# Fitting a helical minibinder to a heptose bisphosphate phosphatase

A tryptophan on a helix near the C-terminus is the landmark of this site on D-glycero-alpha-D-manno-heptose-1,7-bisphosphate 7-phosphatase from Microbacteriaceae. Beside it lies a hydrophobic patch bordered by acidic residues. The binder has 64 residues and meets this surface with two helices. Structures and changes in binding are all predictions here, with no measurement behind them.

Target sequence: MTCSEGPQVPWCLFLDRDGVINRRIVGDYVRSWEDFEFVEGAVEAIAKLSVIAPKIVVITNQQGVGKELMTAEDLDIIHGLMTSAIAEAGGRVDAILSCTHLAASKCDCRKPSPGLAIQWLSQNLEVDPSMSVMAGDSDSDIVMARNLASAVGGCEAVAIGKDIGVDADFSYDSLEMMASDLAWASGRV

Starting binder: SEEAKEEVLEMMKAFLQALYENFMKKVEEAGGDEEKIEEIIKKFENIEKFFSRLFQRRYKRLSQ

Structure prediction before any mutation:
Amino acid sequence: MTCSEGPQVPWCLFLDRDGVINRRIVGDYVRSWEDFEFVEGAVEAIAKLSVIAPKIVVITNQQGVGKELMTAEDLDIIHGLMTSAIAEAGGRVDAILSCTHLAASKCDCRKPSPGLAIQWLSQNLEVDPSMSVMAGDSDSDIVMARNLASAVGGCEAVAIGKDIGVDADFSYDSLEMMASDLAWASGRV
Amino acid sequence: SEEAKEEVLEMMKAFLQALYENFMKKVEEAGGDEEKIEEIIKKFENIEKFFSRLFQRRYKRLSQ
């Protein structure tokens, strides 16, 4: 028997952006890179998670585009600079999925709808949809994880921070704490 | 199917064995320091729980 590559754990980490990767702006949107500030430890956290997660996919509601407070190009610039900074630290973001609609439009992509995740999973068959993880700092992230679980057969809900009012499967004070804990799975820490 | 469920169990076994081996290295490196060993055990338990739940969800879905 040749030494076959053993099964990789084919899970996917979905991450919220605002409040998890970058600091929220109270009452406003991050409209440009000058407004964007990484949460302490978030870049390093993503670098650690990149070692153990086959896919890291950001899912973010960006209603500021639908409200015409910023353009889709502005958002693309922010995300390009965000991913470049993460890459400089040795991390990786495999995709960024944004809903730019107004909440009132009742689209299929705004969290807590799982639509962006469902579409991405259908196009990325190397991961097992039932082994999805969604980490976020708001109730809509946890509810999205529950909706995704119903649609694809599983999703762990991870609460980041202390302001989640709905039940989650795991909780961490920050993405840094989540990454510090899970990085031990790699054997490189 | 039976084959898909067996594959999930084999993946889980391989992952948990590798995880255990990694943690045993950390215990050896701690050199008998009880406080460090307690921290290592706590992390092992949390990580084992995290990943075991992922495997359990897939297994449950296949068992419908």

Each variant is built on, and compared with, the reference: the best design so far. Mutations are always in the binder, and the residues they contact belong to the target.

## 1. I47V

I47, on helix 2, packs against the target's D181, L182, W184 and A185. Shortening it to valine is predicted to improve binding, and this variant becomes the reference. V47 keeps only A185, while binder F15 gains contact with A185 and binder A14 with P7. The smaller side chain may let helix 1 settle differently.

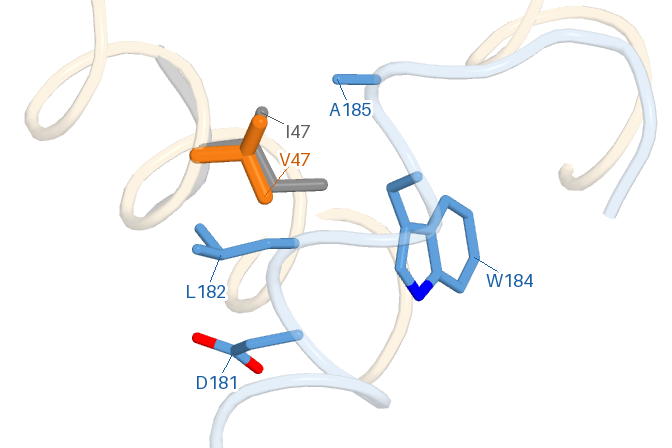
I47V beside target D181, L182, W184 and A185, with the old side chain gray, the new one orange and target residues blue. Only one of the repeated predictions is pictured each time, with dashes for its possible hydrogen bonds; only those that persist from model to model count as bonds in the text.

## 2. A14S

A14, on helix 1, rests against target P7. Serine comes out level in the prediction and is not kept. It only grazes the proline, suggesting that this contact matters little.

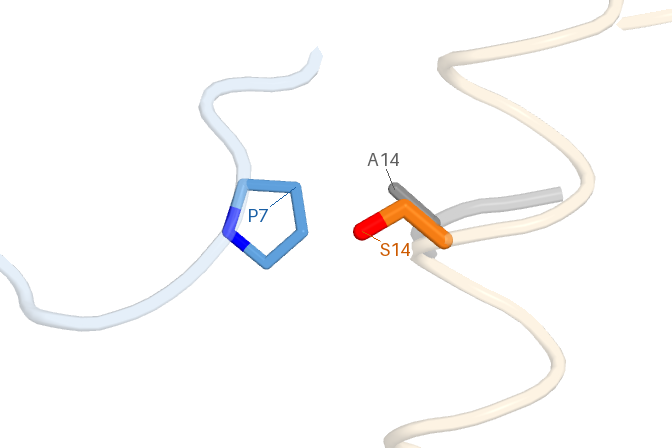
A14S beside target P7.

## 3. R53Q

R53, on helix 2, forms salt bridges with target E156 and D169 and packs on E156 and F170. The calculation finds little difference with glutamine, so arginine stays. Q53 retains only F170. The lost bridges may be worth little because water competes for surface charges.

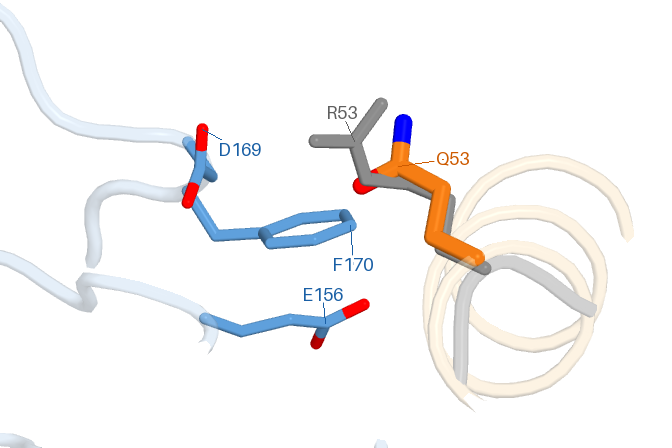
R53Q with target E156, D169 and F170.

## 4. M11V and N22L

On helix 1, M11 packs on target P10, while N22 touches G187 and hydrogen-bonds to the backbone of W184. The double mutation is favored by the calculation, and both changes carry forward. V11 brushes Q8, L22 packs on W184 and V189, and binder F44 and V47 also gain contact with W184. More hydrophobic cover for the tryptophan is a plausible reason, though neither mutation is tested alone.

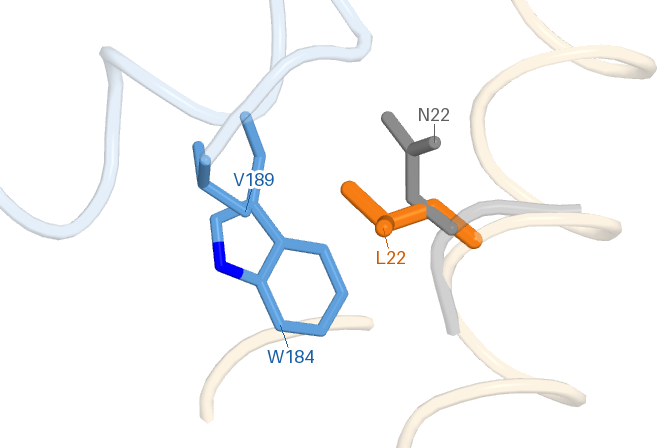
N22L with target W184 and V189, the old binder laid onto the new pose.

## 5. F50K and R61M

On helix 2, F50 sits among target W11, V133, F170 and L182. R61 pairs with D128 and touches P129. This variant falls far behind in the prediction and is dropped. No reliable pose emerges, so its contacts cannot be read. Placing a charge in a hydrophobic patch is probably costly, but removing the salt bridge could also contribute.

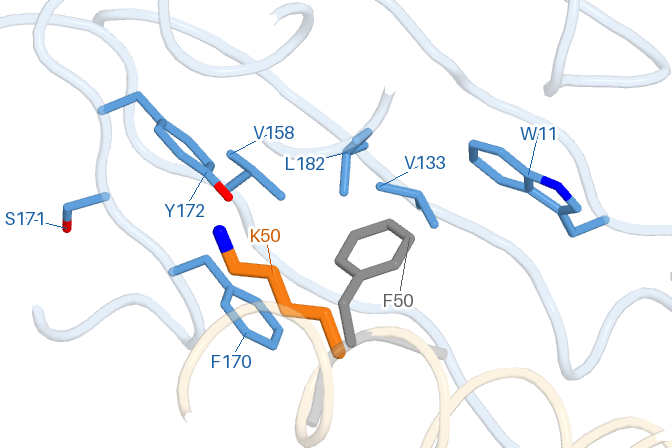
F50K with target W11, V133, F170 and L182, the variant laid onto the earlier design's pose.

## 6. L19Y and F50L

L19, on helix 1, packs on target W184, and F50 occupies the hydrophobic patch. The pair is strongly disfavored by the calculation, and the reference stands. Y19 packs on W184 and A185 and hydrogen-bonds to the backbone of L182. L50 touches E156, F170 and L182 but misses W11 and V133. Leucine may underfill the patch, or tyrosine may be too bulky; the pair cannot separate these explanations.

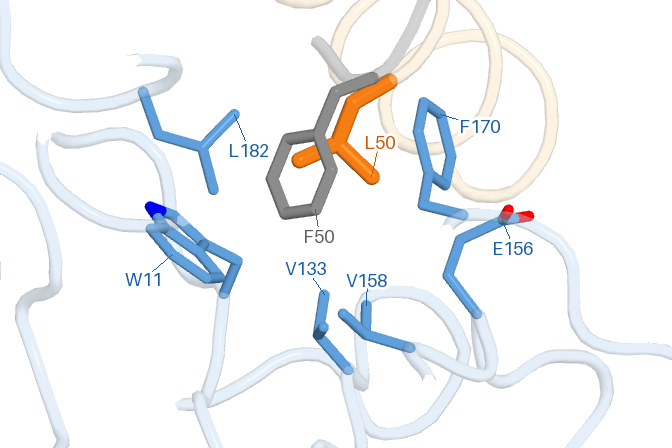
F50L with target W11, V133, E156, F170 and L182.

## 7. F15R

F15, on helix 1, packs on target A185. Arginine is inferior by the score and is set aside. It hardly reaches A185, although binder N46 gains a hydrogen bond to target Y172. A flexible, charged side chain probably covers this nonpolar spot less well than a ring.

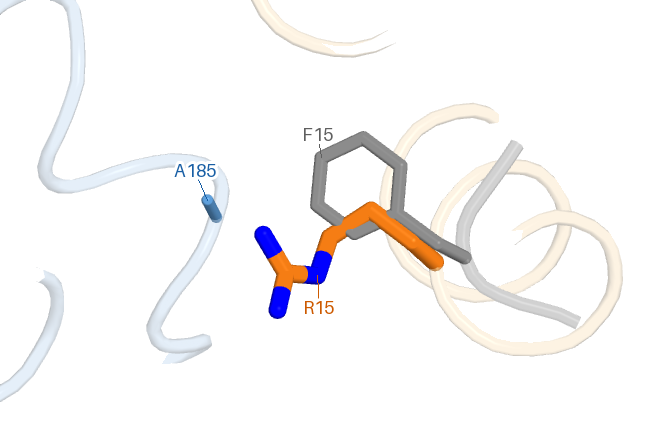
F15R beside target A185.

## 8. L19R

L19 lies against target W184. Arginine here is predicted to impair binding severely, so leucine remains. The pose shifts: R19 forms a salt bridge with E5, while binder L22 leaves W184 and V189, and binder F15 leaves A185. The new charge pair apparently cannot repay the lost packing.

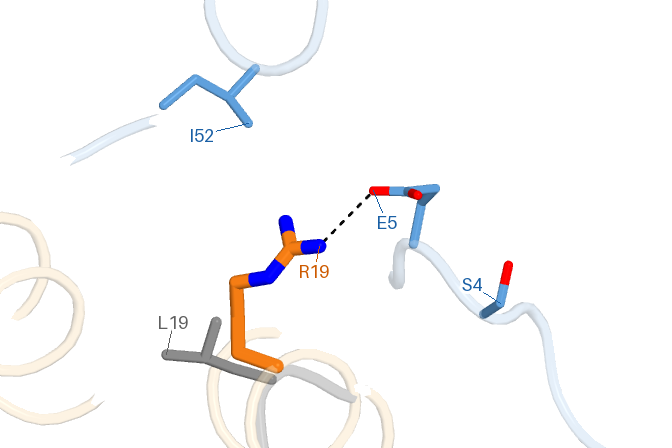
L19R with target S4, E5 and I52, the old binder laid onto the new pose.

## 9. K43R

K43, on helix 2, hydrogen-bonds to target S180 and packs on D181 and W184. Arginine is about equal by the score, leaving the reference unchanged. R43 forms a salt bridge with D181 and still lies on W184. Either long, basic side chain seems to suit this spot.

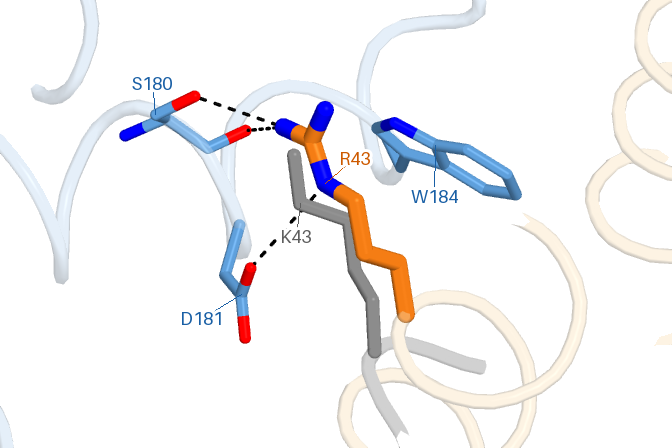
K43R with target S180, D181 and W184.

## 10. F23L

F23, on helix 1, now only skims target W184. Leucine comes out ahead in the prediction and enters the reference. It too scarcely touches W184, so its own contacts do not explain the gain. The effect may be indirect: binder F15 picks up R188 and V189, and binder A18 picks up R188, although binder L22 loses V189.

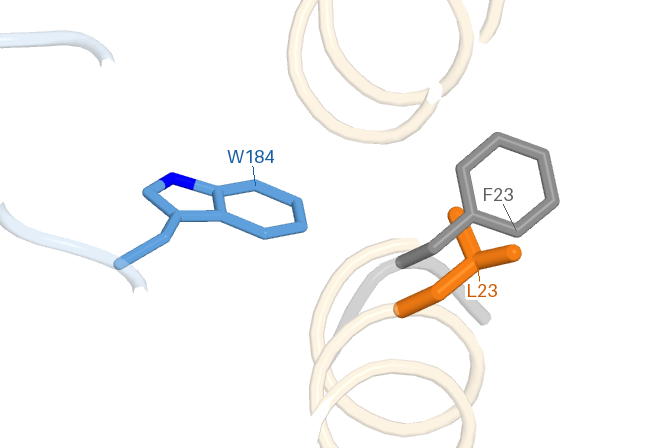
F23L beside target W184.

## 11. F51Y and L54A

On helix 2, F51 packs on target W11, A185 and V189, and L54 on W11 and M131. The variant is far inferior by the score and is discarded. Y51 contacts V9 instead, A54 barely reaches M131, and binder F15 loses A185, R188 and V189. Both mutated positions give up W11, a likely cost, but their shares are unknown.

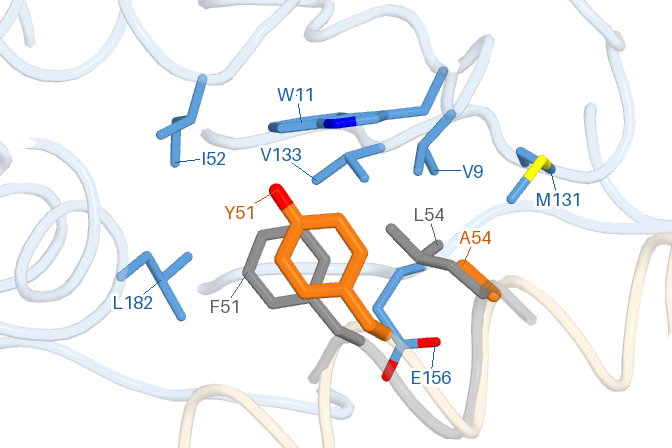
F51Y and L54A with target V9, W11, M131 and V133.

## 12. V47Y and F51T

V47 touches target D181 and W184; F51, one turn along, touches W11, A185 and V189. The calculation heavily disfavors the combination, which is not kept. It yields no trustworthy pose. Tyrosine may crowd a position where valine is preferred to isoleucine, and threonine may leave a gap, but both ideas are conjecture.

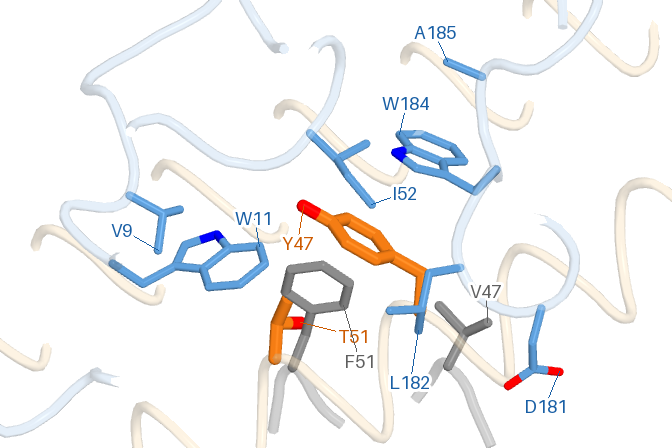
V47Y and F51T with target W11, D181, W184 and A185.

## 13. F44W

F44, on helix 2, packs on target W184. Tryptophan comes out behind in the prediction, so phenylalanine stays. W44 keeps that contact, but binder F15 loses R188 and V189, and binder V11 loses Q8. The larger ring may disturb the seating of helix 1.

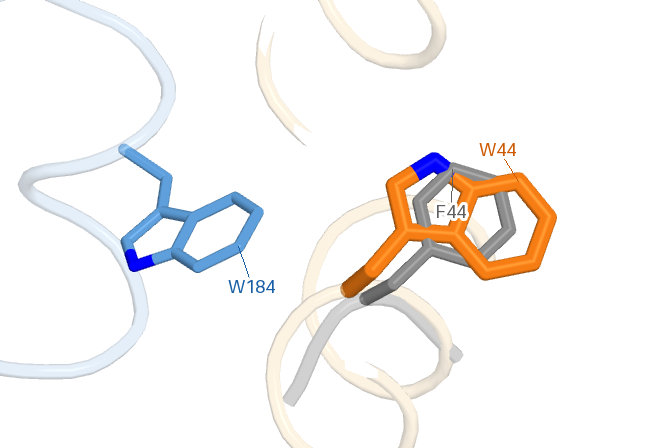
F44W beside target W184.

## 14. K49M

K49, on helix 2, lies against target F170. Methionine leaves predicted binding essentially unchanged and is not adopted. It packs on the same ring, suggesting that the nonpolar stretch of the side chain supplies this contact and the charge is dispensable.

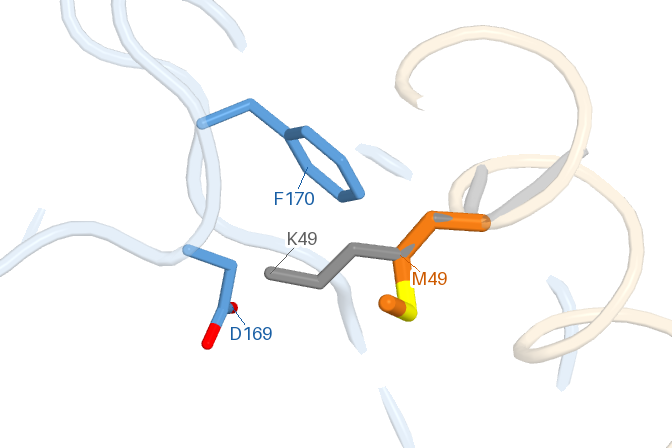
K49M with target D169 and F170.

## 15. R57I

R57, on helix 2, packs on target S130 and G154 and forms a salt bridge with E156. Isoleucine is predicted to impair binding greatly and is rejected. I57 makes only glancing contact with S130, G153 and G154, and binder F15 loses A185 and V189. A short, branched side chain probably lacks both the reach and the charge for this polar edge.

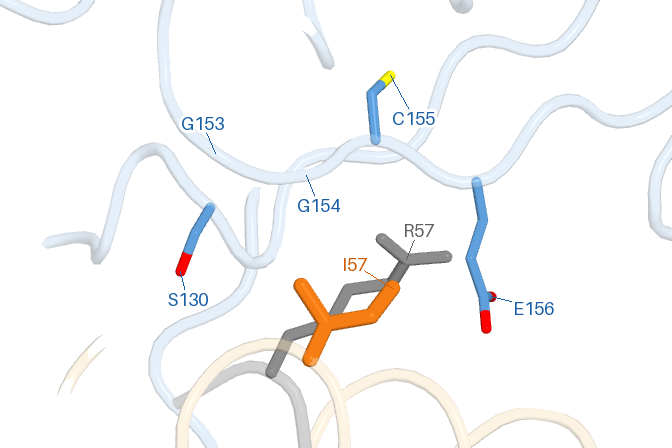
R57I with target S130, G153, G154 and E156.

## 16. F44N

F44 rests its ring on target W184. Asparagine is disfavored by the calculation, and the reference holds. N44 still touches W184 and adds a hydrogen bond to it, but binder K43 loses its bond to S180 and binder F15 loses A185. With tryptophan also behind, phenylalanine seems to offer a suitable size and nonpolar surface.

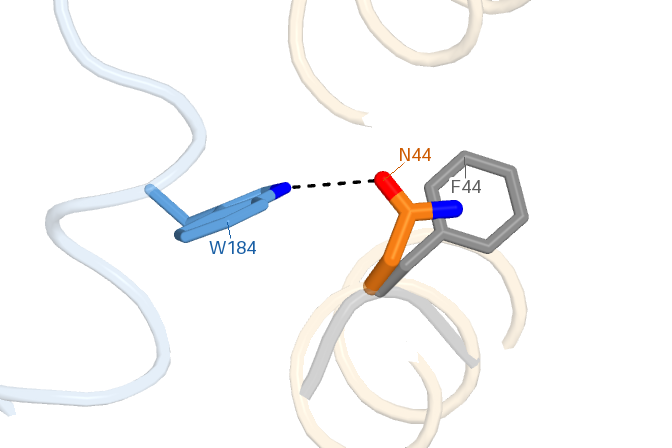
F44N beside target W184.

## The resulting design

The best design is variant 10, carrying M11V, N22L, F23L and I47V. It comes out far ahead of the starting binder in the prediction, with a confidently modelled interface.

Final binder: SEEAKEEVLEVMKAFLQALYELLMKKVEEAGGDEEKIEEIIKKFENVEKFFSRLFQRRYKRLSQ

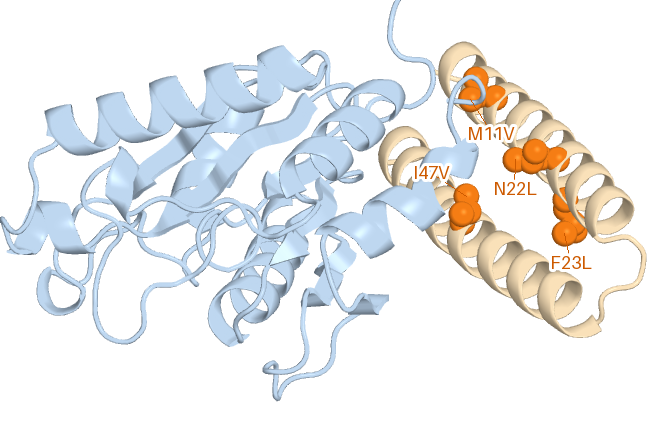
The final complex, with the target pale blue, the binder pale orange and side chains that differ from the start as orange spheres.

## What this target wants from a binder

The predictions favor hydrophobic cover around target W184, supplied by binder L19, L22, F44 and V47, with binder F15 on nearby A185, R188 and V189. Moderate size suits this region: valine is preferred to isoleucine at 47, and leucine to phenylalanine at 23.

The patch around target W11 appears to want large nonpolar side chains, here binder F50, F51 and L54, although that evidence comes entirely from paired mutations. At the acidic border, the calculation favors arginine at binder position 57, facing target E156. Binder positions 14, 43, 49 and 53 tolerate the substitutions tried.

The predictions argue against arginine at binder positions 15 and 19, a larger ring or small polar residue at 44, and trading hydrophobic packing for an extra hydrogen bond or salt bridge.